# Interface mutations in a nanobody designed against a DUF3299 protein

The target was a DUF3299 domain-containing protein from Pseudomonadota.

Target sequence: MRKLIPAIAALALIAVPQTASHAAMQQGKKAPVEDVWKPAATPKGGVSWAVLEATKEQTRTGKDGYLYSKPLFTPAVKALAGKRIKVAGWMKPLETGSRQKHFVLLAYPPGCPFHFHAIPNQFIEVYADIPFPTNETRMFVVTGVLELTGQDESGIFYRLKAASPA

Starting nanobody (VHH), numbered sequentially along the chain: QGQLVESGGGLVQPGGSLRLSCADAGDTSHTTETAWYRQAPGKERELVARIVLGVRINYADFVKGRFTISRDNAKSTLYLQMNSLKPEDTAMYYCARTQKTEEYKEYWGQGTRVTVSA

Predicted structure:
Amino acid sequence: MRKLIPAIAALALIAVPQTASHAAMQQGKKAPVEDVWKPAATPKGGVSWAVLEATKEQTRTGKDGYLYSKPLFTPAVKALAGKRIKVAGWMKPLETGSRQKHFVLLAYPPGCPFHFHAIPNQFIEVYADIPFPTNETRMFVVTGVLELTGQDESGIFYRLKAASPA
Amino acid sequence: QGQLVESGGGLVQPGGSLRLSCADAGDTSHTTETAWYRQAPGKERELVARIVLGVRINYADFVKGRFTISRDNAKSTLYLQMNSLKPEDTAMYYCARTQKTEEYKEYWGQGTRVTVSA
């Protein structure tokens, strides 16, 4: 049976920002062109992914060899807890069918190979009162009540509850 | 338990590859996690890889880029592509699914054997 074990700080990975190069498209098809992928733009009156991505991840290695994590929320993020906020992003469905009341809102466009193993500050688990149409390529704007989570090491830092299309 | 069925195990030489499949005939709505675990004889079961909410992938340190977990949602099938296999990868491999509706529920397959012999 699986166990949830808190992660102790793993090796800190310093993100190295890179700018995609025009020359990469000719012979060096291995260039990290995904550096140009950007998070969803902030909707008017909404919360930016820059604010949400500022939450740091504390990690530990469990006996099972797995890295577990807890959030270190910033004061700006803590001030949003329990408030109805607005965030833009892309849908990862968690249900079958043409309508979704439970899905993940992603900070980055689908198909980005550099974000498939995303840090939990780059996605929000959404529970909607008003269903959304299933669509993985369209950007959505979601309003909902922000819940801060993840002290149980679930790997989920953010939820939007009572959500609906904005 | 009887809804998850692993396949694709077998005998392989060191450096070889195998692709494990886990067919899931159950209702997979509201899945919070899908994972591969392994257990060698006389050892504790250990996580190999997991997918959280269909978006976050984590690997055990011993994987070191050799294995890739993936899921085909249309087929409700979880995969583990295993490359550069080593004798220490010899184990029974299990898939698991965790769901939350009102409470957490865990589902496990019966396992498929992987043997890597020098």

All structures and binding outcomes here are computational predictions, and none was measured.

## CDR2 and its surroundings

In round 1, the binder mutations Val52Pro, Leu53Thr and Arg56Asp were predicted to impair binding severely. In the starting design, which remained the parent, Val52 rested on target Ile156, Leu53 sat against target Val104, Phe123, Glu125 and Ile156, and Arg56 formed a salt bridge with target Glu57. The variant could not be placed reliably. Reduced hydrophobic contact, a constrained backbone and a negative charge facing Glu57 were all plausible causes.

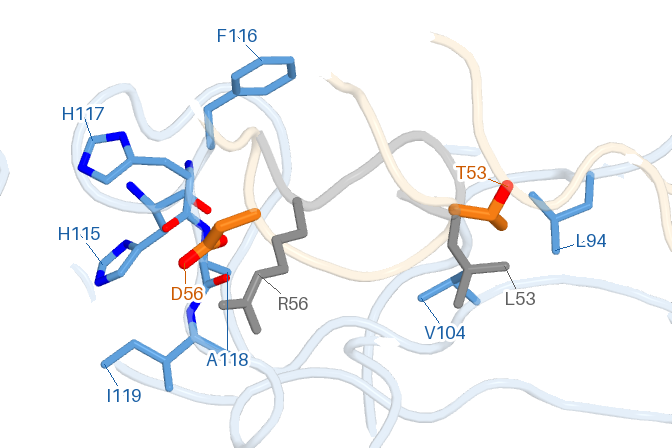
Leu53Thr and Arg56Asp laid onto the parent's pose near target Leu94, Val104 and His115 to Ile119, with old side chains gray, new ones orange and target residues blue. In every panel, a dashed line is a polar contact in that particular model; the text follows the consensus of the predictions, so the two can differ.

Round 2 combined Glu33Thr, Leu53Val and Ile57Trp and left predicted binding about the same, so the parent was kept. Val53 reached the same target residues as leucine, suggesting that a smaller branched hydrocarbon could serve there. Binder Thr33 only grazed target Ser154, and Trp57, like the isoleucine before it, hardly met target His117. The pose shifted, and binder Arg56 lost its hydrogen bond to target Ser69.

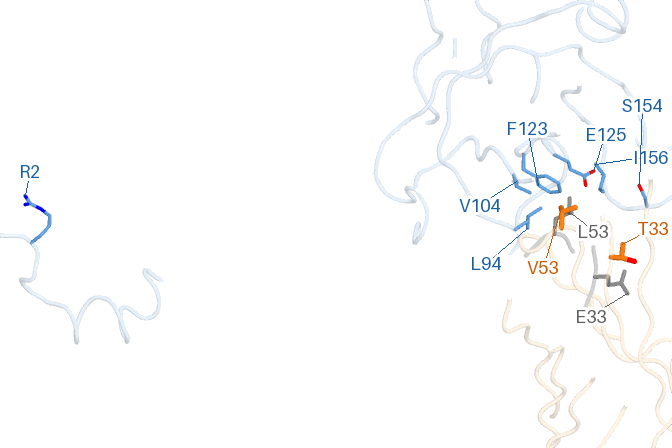
Leu53Val and Glu33Thr with target Val104, Phe123, Glu125, Ser154 and Ile156.

Asn58Asp and Glu106Leu, in round 3, made little difference to predicted binding and were not retained. Aspartate, similar in shape to asparagine, preserved both the hydrogen bond and the packing with target Tyr66. Position 106 in CDR3 had no stable target contact before or after.

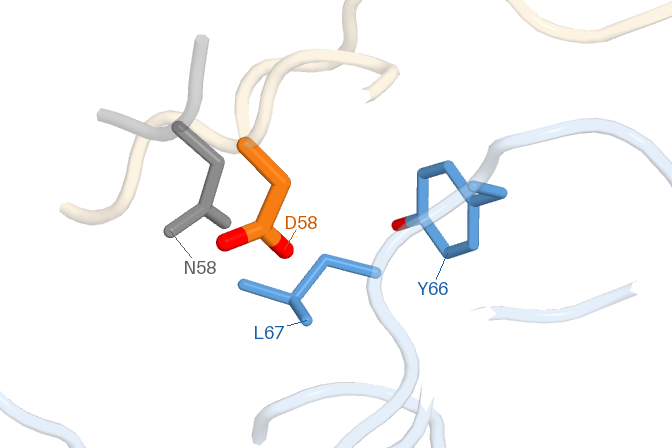
Asn58Asp beside target Tyr66 and Leu67.

Round 4 introduced Arg50Phe, Tyr59Gly and Thr98Lys, which were predicted to impair binding greatly and were discarded. Of the replaced residues, only Arg50 had engaged the target, lying against Tyr66 and hydrogen bonding to it. No dependable pose emerged. A phenylalanine side chain cannot make that bond, although the other mutations might also have disturbed the binder's loops.

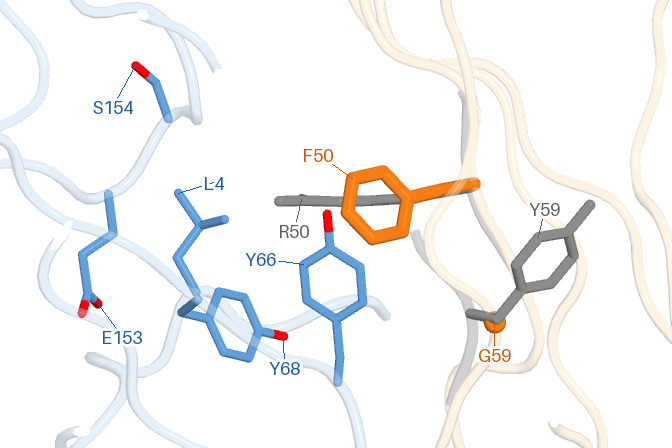
Arg50Phe and Tyr59Gly laid onto the parent's pose, with target Tyr66, Tyr68, Glu153 and Ser154.

The round 5 pair, Thr31Ala and Tyr59Arg, was predicted to impair binding, leaving the parent unchanged. Thr31 in CDR1 had only brushed target Leu94, and Tyr59 in CDR2 had no consistent partner on the target. The variant's placement was uncertain, and the contacts did not explain the result.

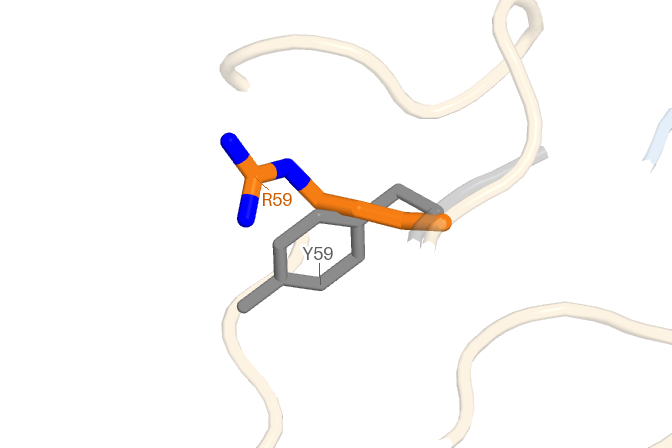
Tyr59Arg laid onto the parent's pose, with no target residue close enough to be drawn.

## Contacts across the CDR loops

In round 6, Ser29Phe, Lys100Arg and Thr101Gly were predicted to improve binding, and this variant became the parent. Ser29 in CDR1 had scarcely reached the target, whereas Phe29 packed against target Glu95, Lys101, His102 and Tyr127. These residues offer aromatic rings and side-chain methylene groups for a phenyl ring to cover. In CDR3, Lys100 had lacked a stable contact, but Arg100 formed a salt bridge with target Asp152 and lay against Ser154. Binder position 101 remained without a steady partner.

The pose shifted, and binder Arg56 lost its hydrogen bond to target Ser69. The new contacts in both loops probably outweighed that loss, but their contributions could not be separated.

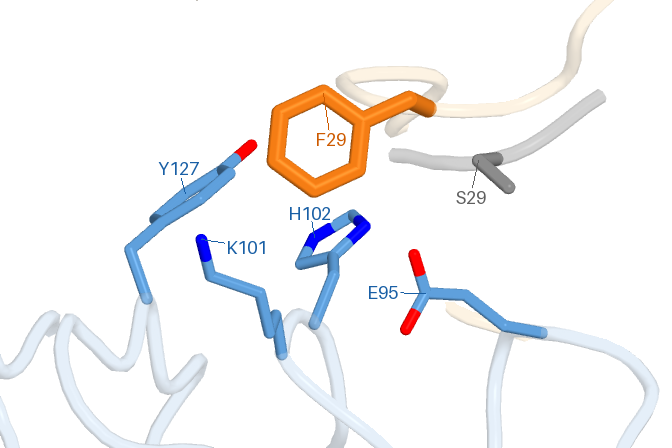
Ser29Phe with target Glu95, Lys101, His102 and Tyr127, the old binder laid onto the new pose.

Val52Ser and Leu53Tyr followed in round 7 and were predicted to impair binding sharply relative to the new parent, which was kept. Both original side chains had rested on target Ile156, and the variant had no reliable pose. Serine probably gave up hydrophobic contact, while tyrosine may have been too bulky for the space beside target Val104 and Phe123.

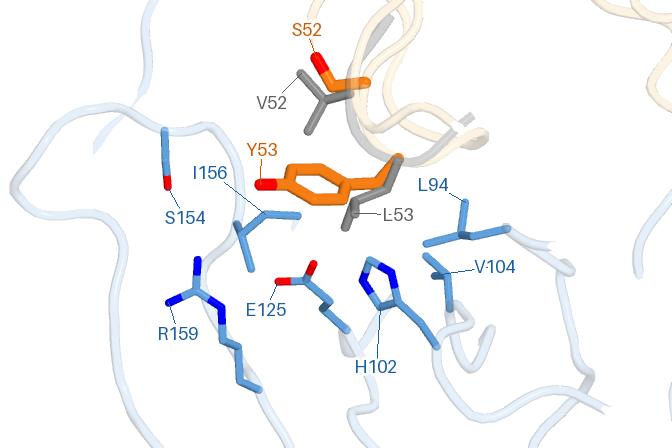
Leu53Tyr and Val52Ser with target Leu94, Val104, Glu125 and Ile156.

Round 8 tested Gly54Glu, Arg56Glu and Arg100Ser, a set that was predicted to impair binding and was dropped. Gly54 had been in marginal contact with target Lys92, while the arginines had formed salt bridges with target Glu57 and Asp152, respectively. The complex could not be modelled with confidence. Removing both positive partners of these acidic residues was a likely cause.

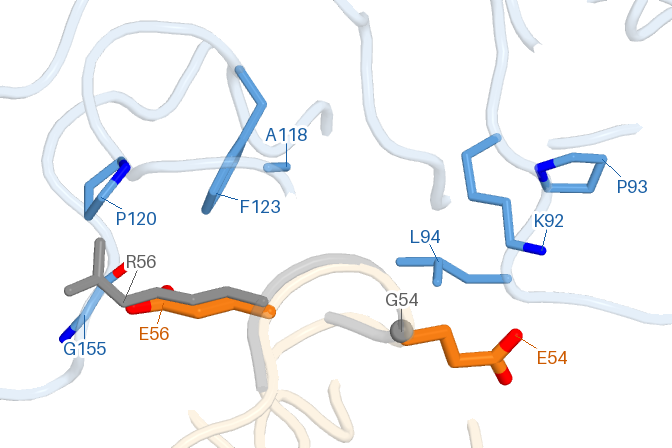
Arg56Glu and Gly54Glu with target Lys92, Leu94, Pro120 and Phe123.

Paired with Lys105Thr in round 9, Gly54Glu was predicted to improve binding, and both mutations were carried forward. Glu54 packed against target Lys92 and Leu94, supplying a side chain where glycine had none. Its charge may have suited the lysine, although no salt bridge was modelled. Binder position 105 made no stable contact in either form, and Arg56 lost its packing with target Phe123. The gain could not be assigned to Glu54 alone, but it pointed to the arginine replacements as the liability in round 8.

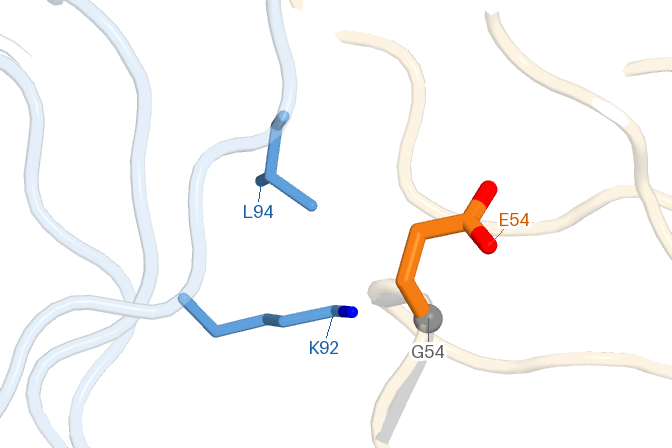
Gly54Glu beside target Lys92 and Leu94.

In round 10, Thr32Ile, Leu53Ser and Arg56Tyr were predicted to impair binding severely and were rejected. In the parent, Thr32 and Leu53 both lay against target Ile156, and Arg56 paired with target Glu57. The variant lacked a trustworthy pose, plausibly because it removed a central hydrophobic side chain and a salt bridge at once.

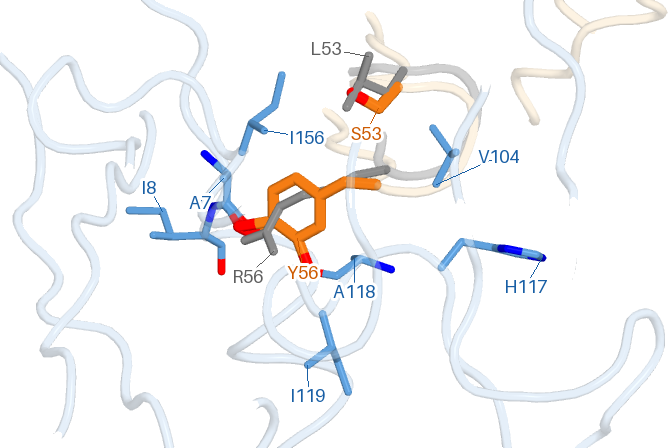
Arg56Tyr and Leu53Ser with target Val104, His117, Ala118, Ile119 and Ile156.

Round 11 made His30Met and Val55Met, with a large predicted impairment of binding, so the parent stood. His30 had leaned on target Tyr127. Val55 had fitted among target Lys92, Val104, Leu106 and Phe123, with a backbone hydrogen bond to Ala118. No convincing pose was found, and the longer methionine may not have fitted the site that valine occupied.

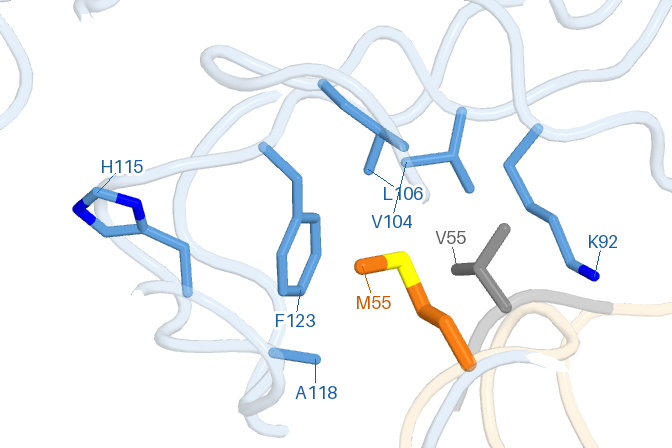
Val55Met among target Lys92, Val104, Leu106, Ala118 and Phe123.

Arg50Leu and Val52Phe, in round 12, were predicted to impair binding and were not adopted. Leu50 still touched target Tyr66 but lacked arginine's hydrogen bond, and Phe52 stayed on target Ile156. The binder shifted, possibly to accommodate the ring. Its His30 gained contact with target Leu94, and its framework Tyr37 and Leu47 with target Asp64, but Phe29 came away from target Glu95, Lys101 and His102.

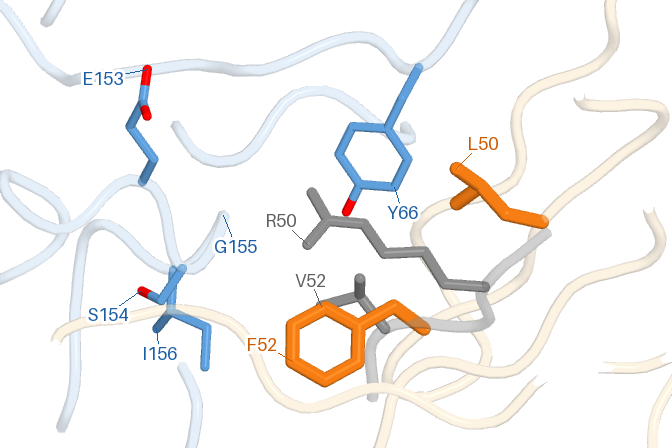
Arg50Leu and Val52Phe with target Tyr66 and Glu153 to Ile156.

## CDR1 and CDR3 near target Tyr127 and Arg159

Round 13 brought His30Gly and Glu106Thr, which were predicted to improve binding and gave the next parent. Gly30 only skimmed target His102 and Tyr127, giving up histidine's packing on the tyrosine, and binder position 106 still had no stable contact. Elsewhere, binder Arg100 switched its salt bridge from target Asp152 to Glu147 and packed against target Arg159, despite their like charges. The benefit may therefore have been indirect, arising from how the loops settled.

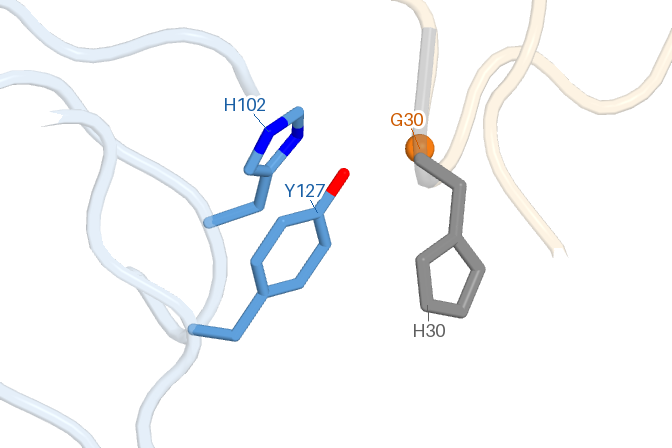
His30Gly beside target His102 and Tyr127.

In round 14, the reversions Phe29Ser and Gly30His, together with Tyr104Glu, were predicted to impair binding and were set aside. His30 packed against target His102 and Tyr127, but Ser29 kept none of the phenylalanine's contacts. In CDR3, Tyr104 had hydrogen bonded to target Arg159, whereas Glu104 sat near the similarly charged target Asp152. Both lost packing and repulsion could have contributed.

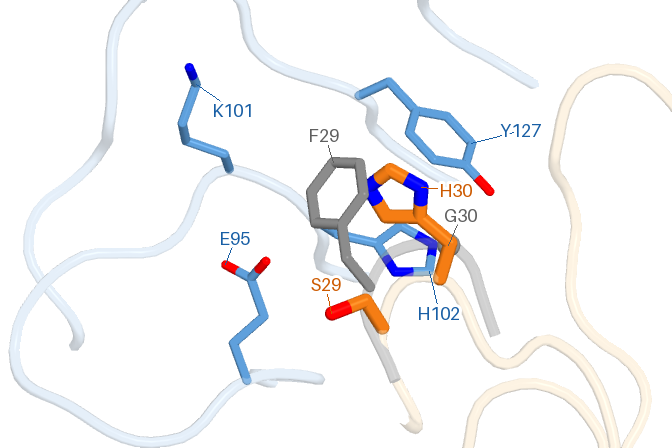
Phe29Ser and Gly30His with target Glu95, Lys101, His102 and Tyr127.

For Phe29Ser, Leu53Ser and Arg100Phe in round 15, binding was predicted to be greatly impaired, and the parent was retained. The set removed the ring beside target Tyr127, the leucine on target Val104 and Phe123, and the charge paired with target Glu147. No reliable pose remained, perhaps because every CDR had lost an anchor.

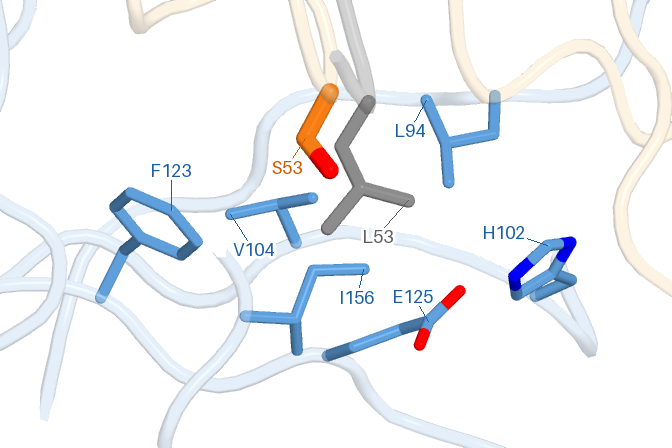
Leu53Ser with target Val104, Phe123, Glu125 and Ile156.

Round 16 paired Phe29Ser with Arg100Tyr, a combination that was predicted to impair binding and was not kept. Tyr100 packed against target Tyr127 and Arg159 and hydrogen bonded to Lys161, but the salt bridge to target Glu147 was gone. Ser29 again had no steady contact, and binder Thr32 left target Ile156. The tyrosine's new contacts apparently did not offset these losses.

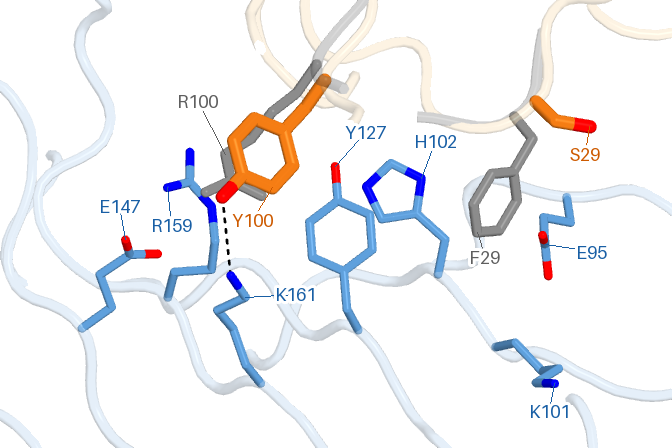
Arg100Tyr and Phe29Ser with target Glu95, His102, Tyr127, Glu147, Arg159 and Lys161.

## The surface around target Ile156 and Tyr66

Leu53Met and Tyr104Trp, in round 17, were predicted to impair binding severely, so the parent stayed. Met53 kept leucine's partners, while Trp104 traded the hydrogen bond to target Arg159 for contact with Ser154. The pose moved: binder Glu33 engaged target Tyr66, and binder Arg50 bonded to the backbone of target Leu67. As in round 12, Phe29 lost target Glu95, Lys101 and His102, suggesting that even conservative mutations could carry a cost in another loop.

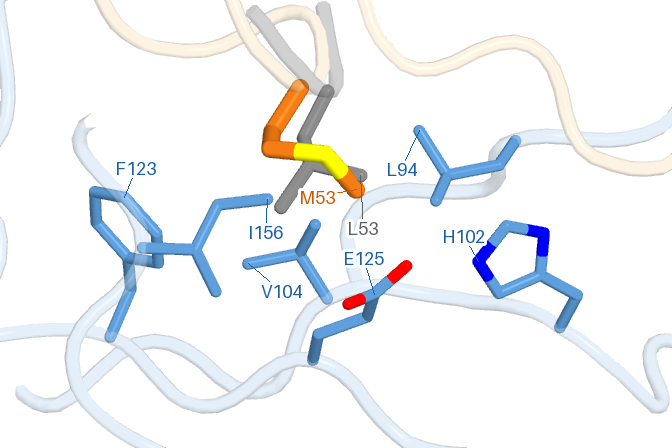
Leu53Met with target Leu94, Val104, Phe123, Glu125 and Ile156.

Round 18 combined Thr32Val, Arg56Tyr and Asn58Tyr, which were predicted to impair binding greatly and were discarded. Val32 stayed on target Ile156. Tyr56 lay against target Ile119 and Pro120 but replaced the salt bridge to Glu57 with a hydrogen bond, and Tyr58 left target Tyr66 for Leu67. In the shifted pose, binder Phe29 lost target His102, and Arg100 exchanged target Glu147 and Arg159 for a salt bridge with Glu125. The bulky rings may have displaced the binder, though neither was tested alone.

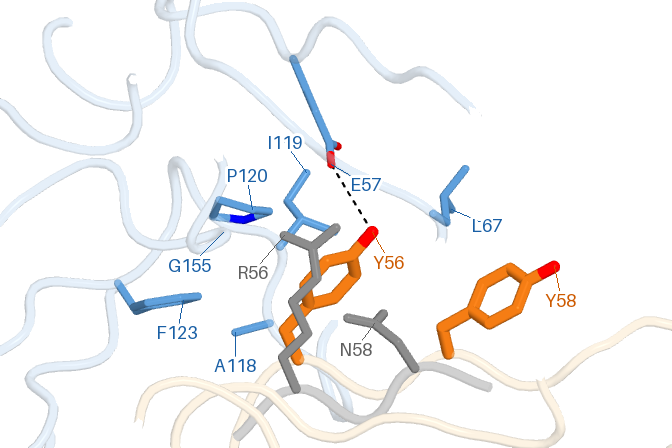
Arg56Tyr and Asn58Tyr with target Glu57, Leu67, Ile119 and Pro120.

## The whole interface

The best design was the round 13 variant, carrying Ser29Phe, His30Gly, Gly54Glu, Lys100Arg, Thr101Gly, Lys105Thr and Glu106Thr. Together these were predicted to improve binding greatly over the start, and the interface was modelled with moderate confidence.

Final sequence: QGQLVESGGGLVQPGGSLRLSCADAGDTFGTTETAWYRQAPGKERELVARIVLEVRINYADFVKGRFTISRDNAKSTLYLQMNSLKPEDTAMYYCARTQRGEEYTTYWGQGTRVTVSA

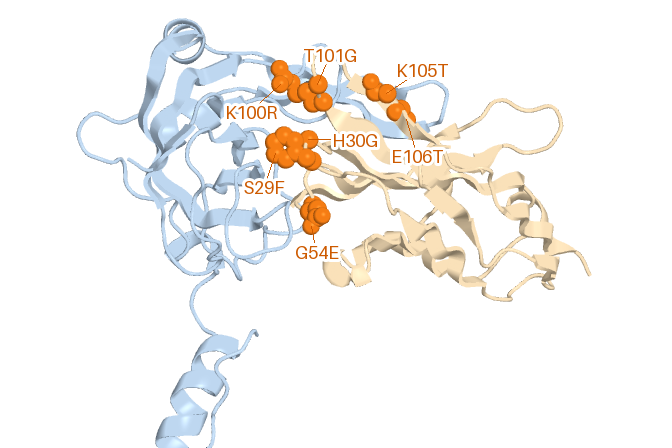
The final complex, with the target pale blue, the binder pale orange and side chains that differ from the start as orange spheres.

The predictions favored a CDR2 core of branched aliphatic side chains, with Val52, Leu53 and Val55 covering target Val104, Leu106, Phe123 and Ile156. Valine also appeared tolerable at position 53. Around this core, they favored Arg56 opposite target Glu57, Glu54 against target Lys92 and Leu94, and hydrogen-bonding partners for target Tyr66: arginine at 50 and asparagine or aspartate at 58. In CDR1, the preferred design placed an aromatic Phe29 by target His102 and Tyr127, with glycine next to it and Thr32 on target Ile156. In CDR3, it offered Arg100 to an acidic target residue and a Tyr104 hydrogen bond to target Arg159.

The predictions disfavored variants with polar, aromatic or longer side chains in the aliphatic core, an acid or tyrosine at 56, a nonpolar residue at 50, or changes that removed Phe29 or pulled it from its site. Because every round combined mutations, these preferences for single positions remain inferences.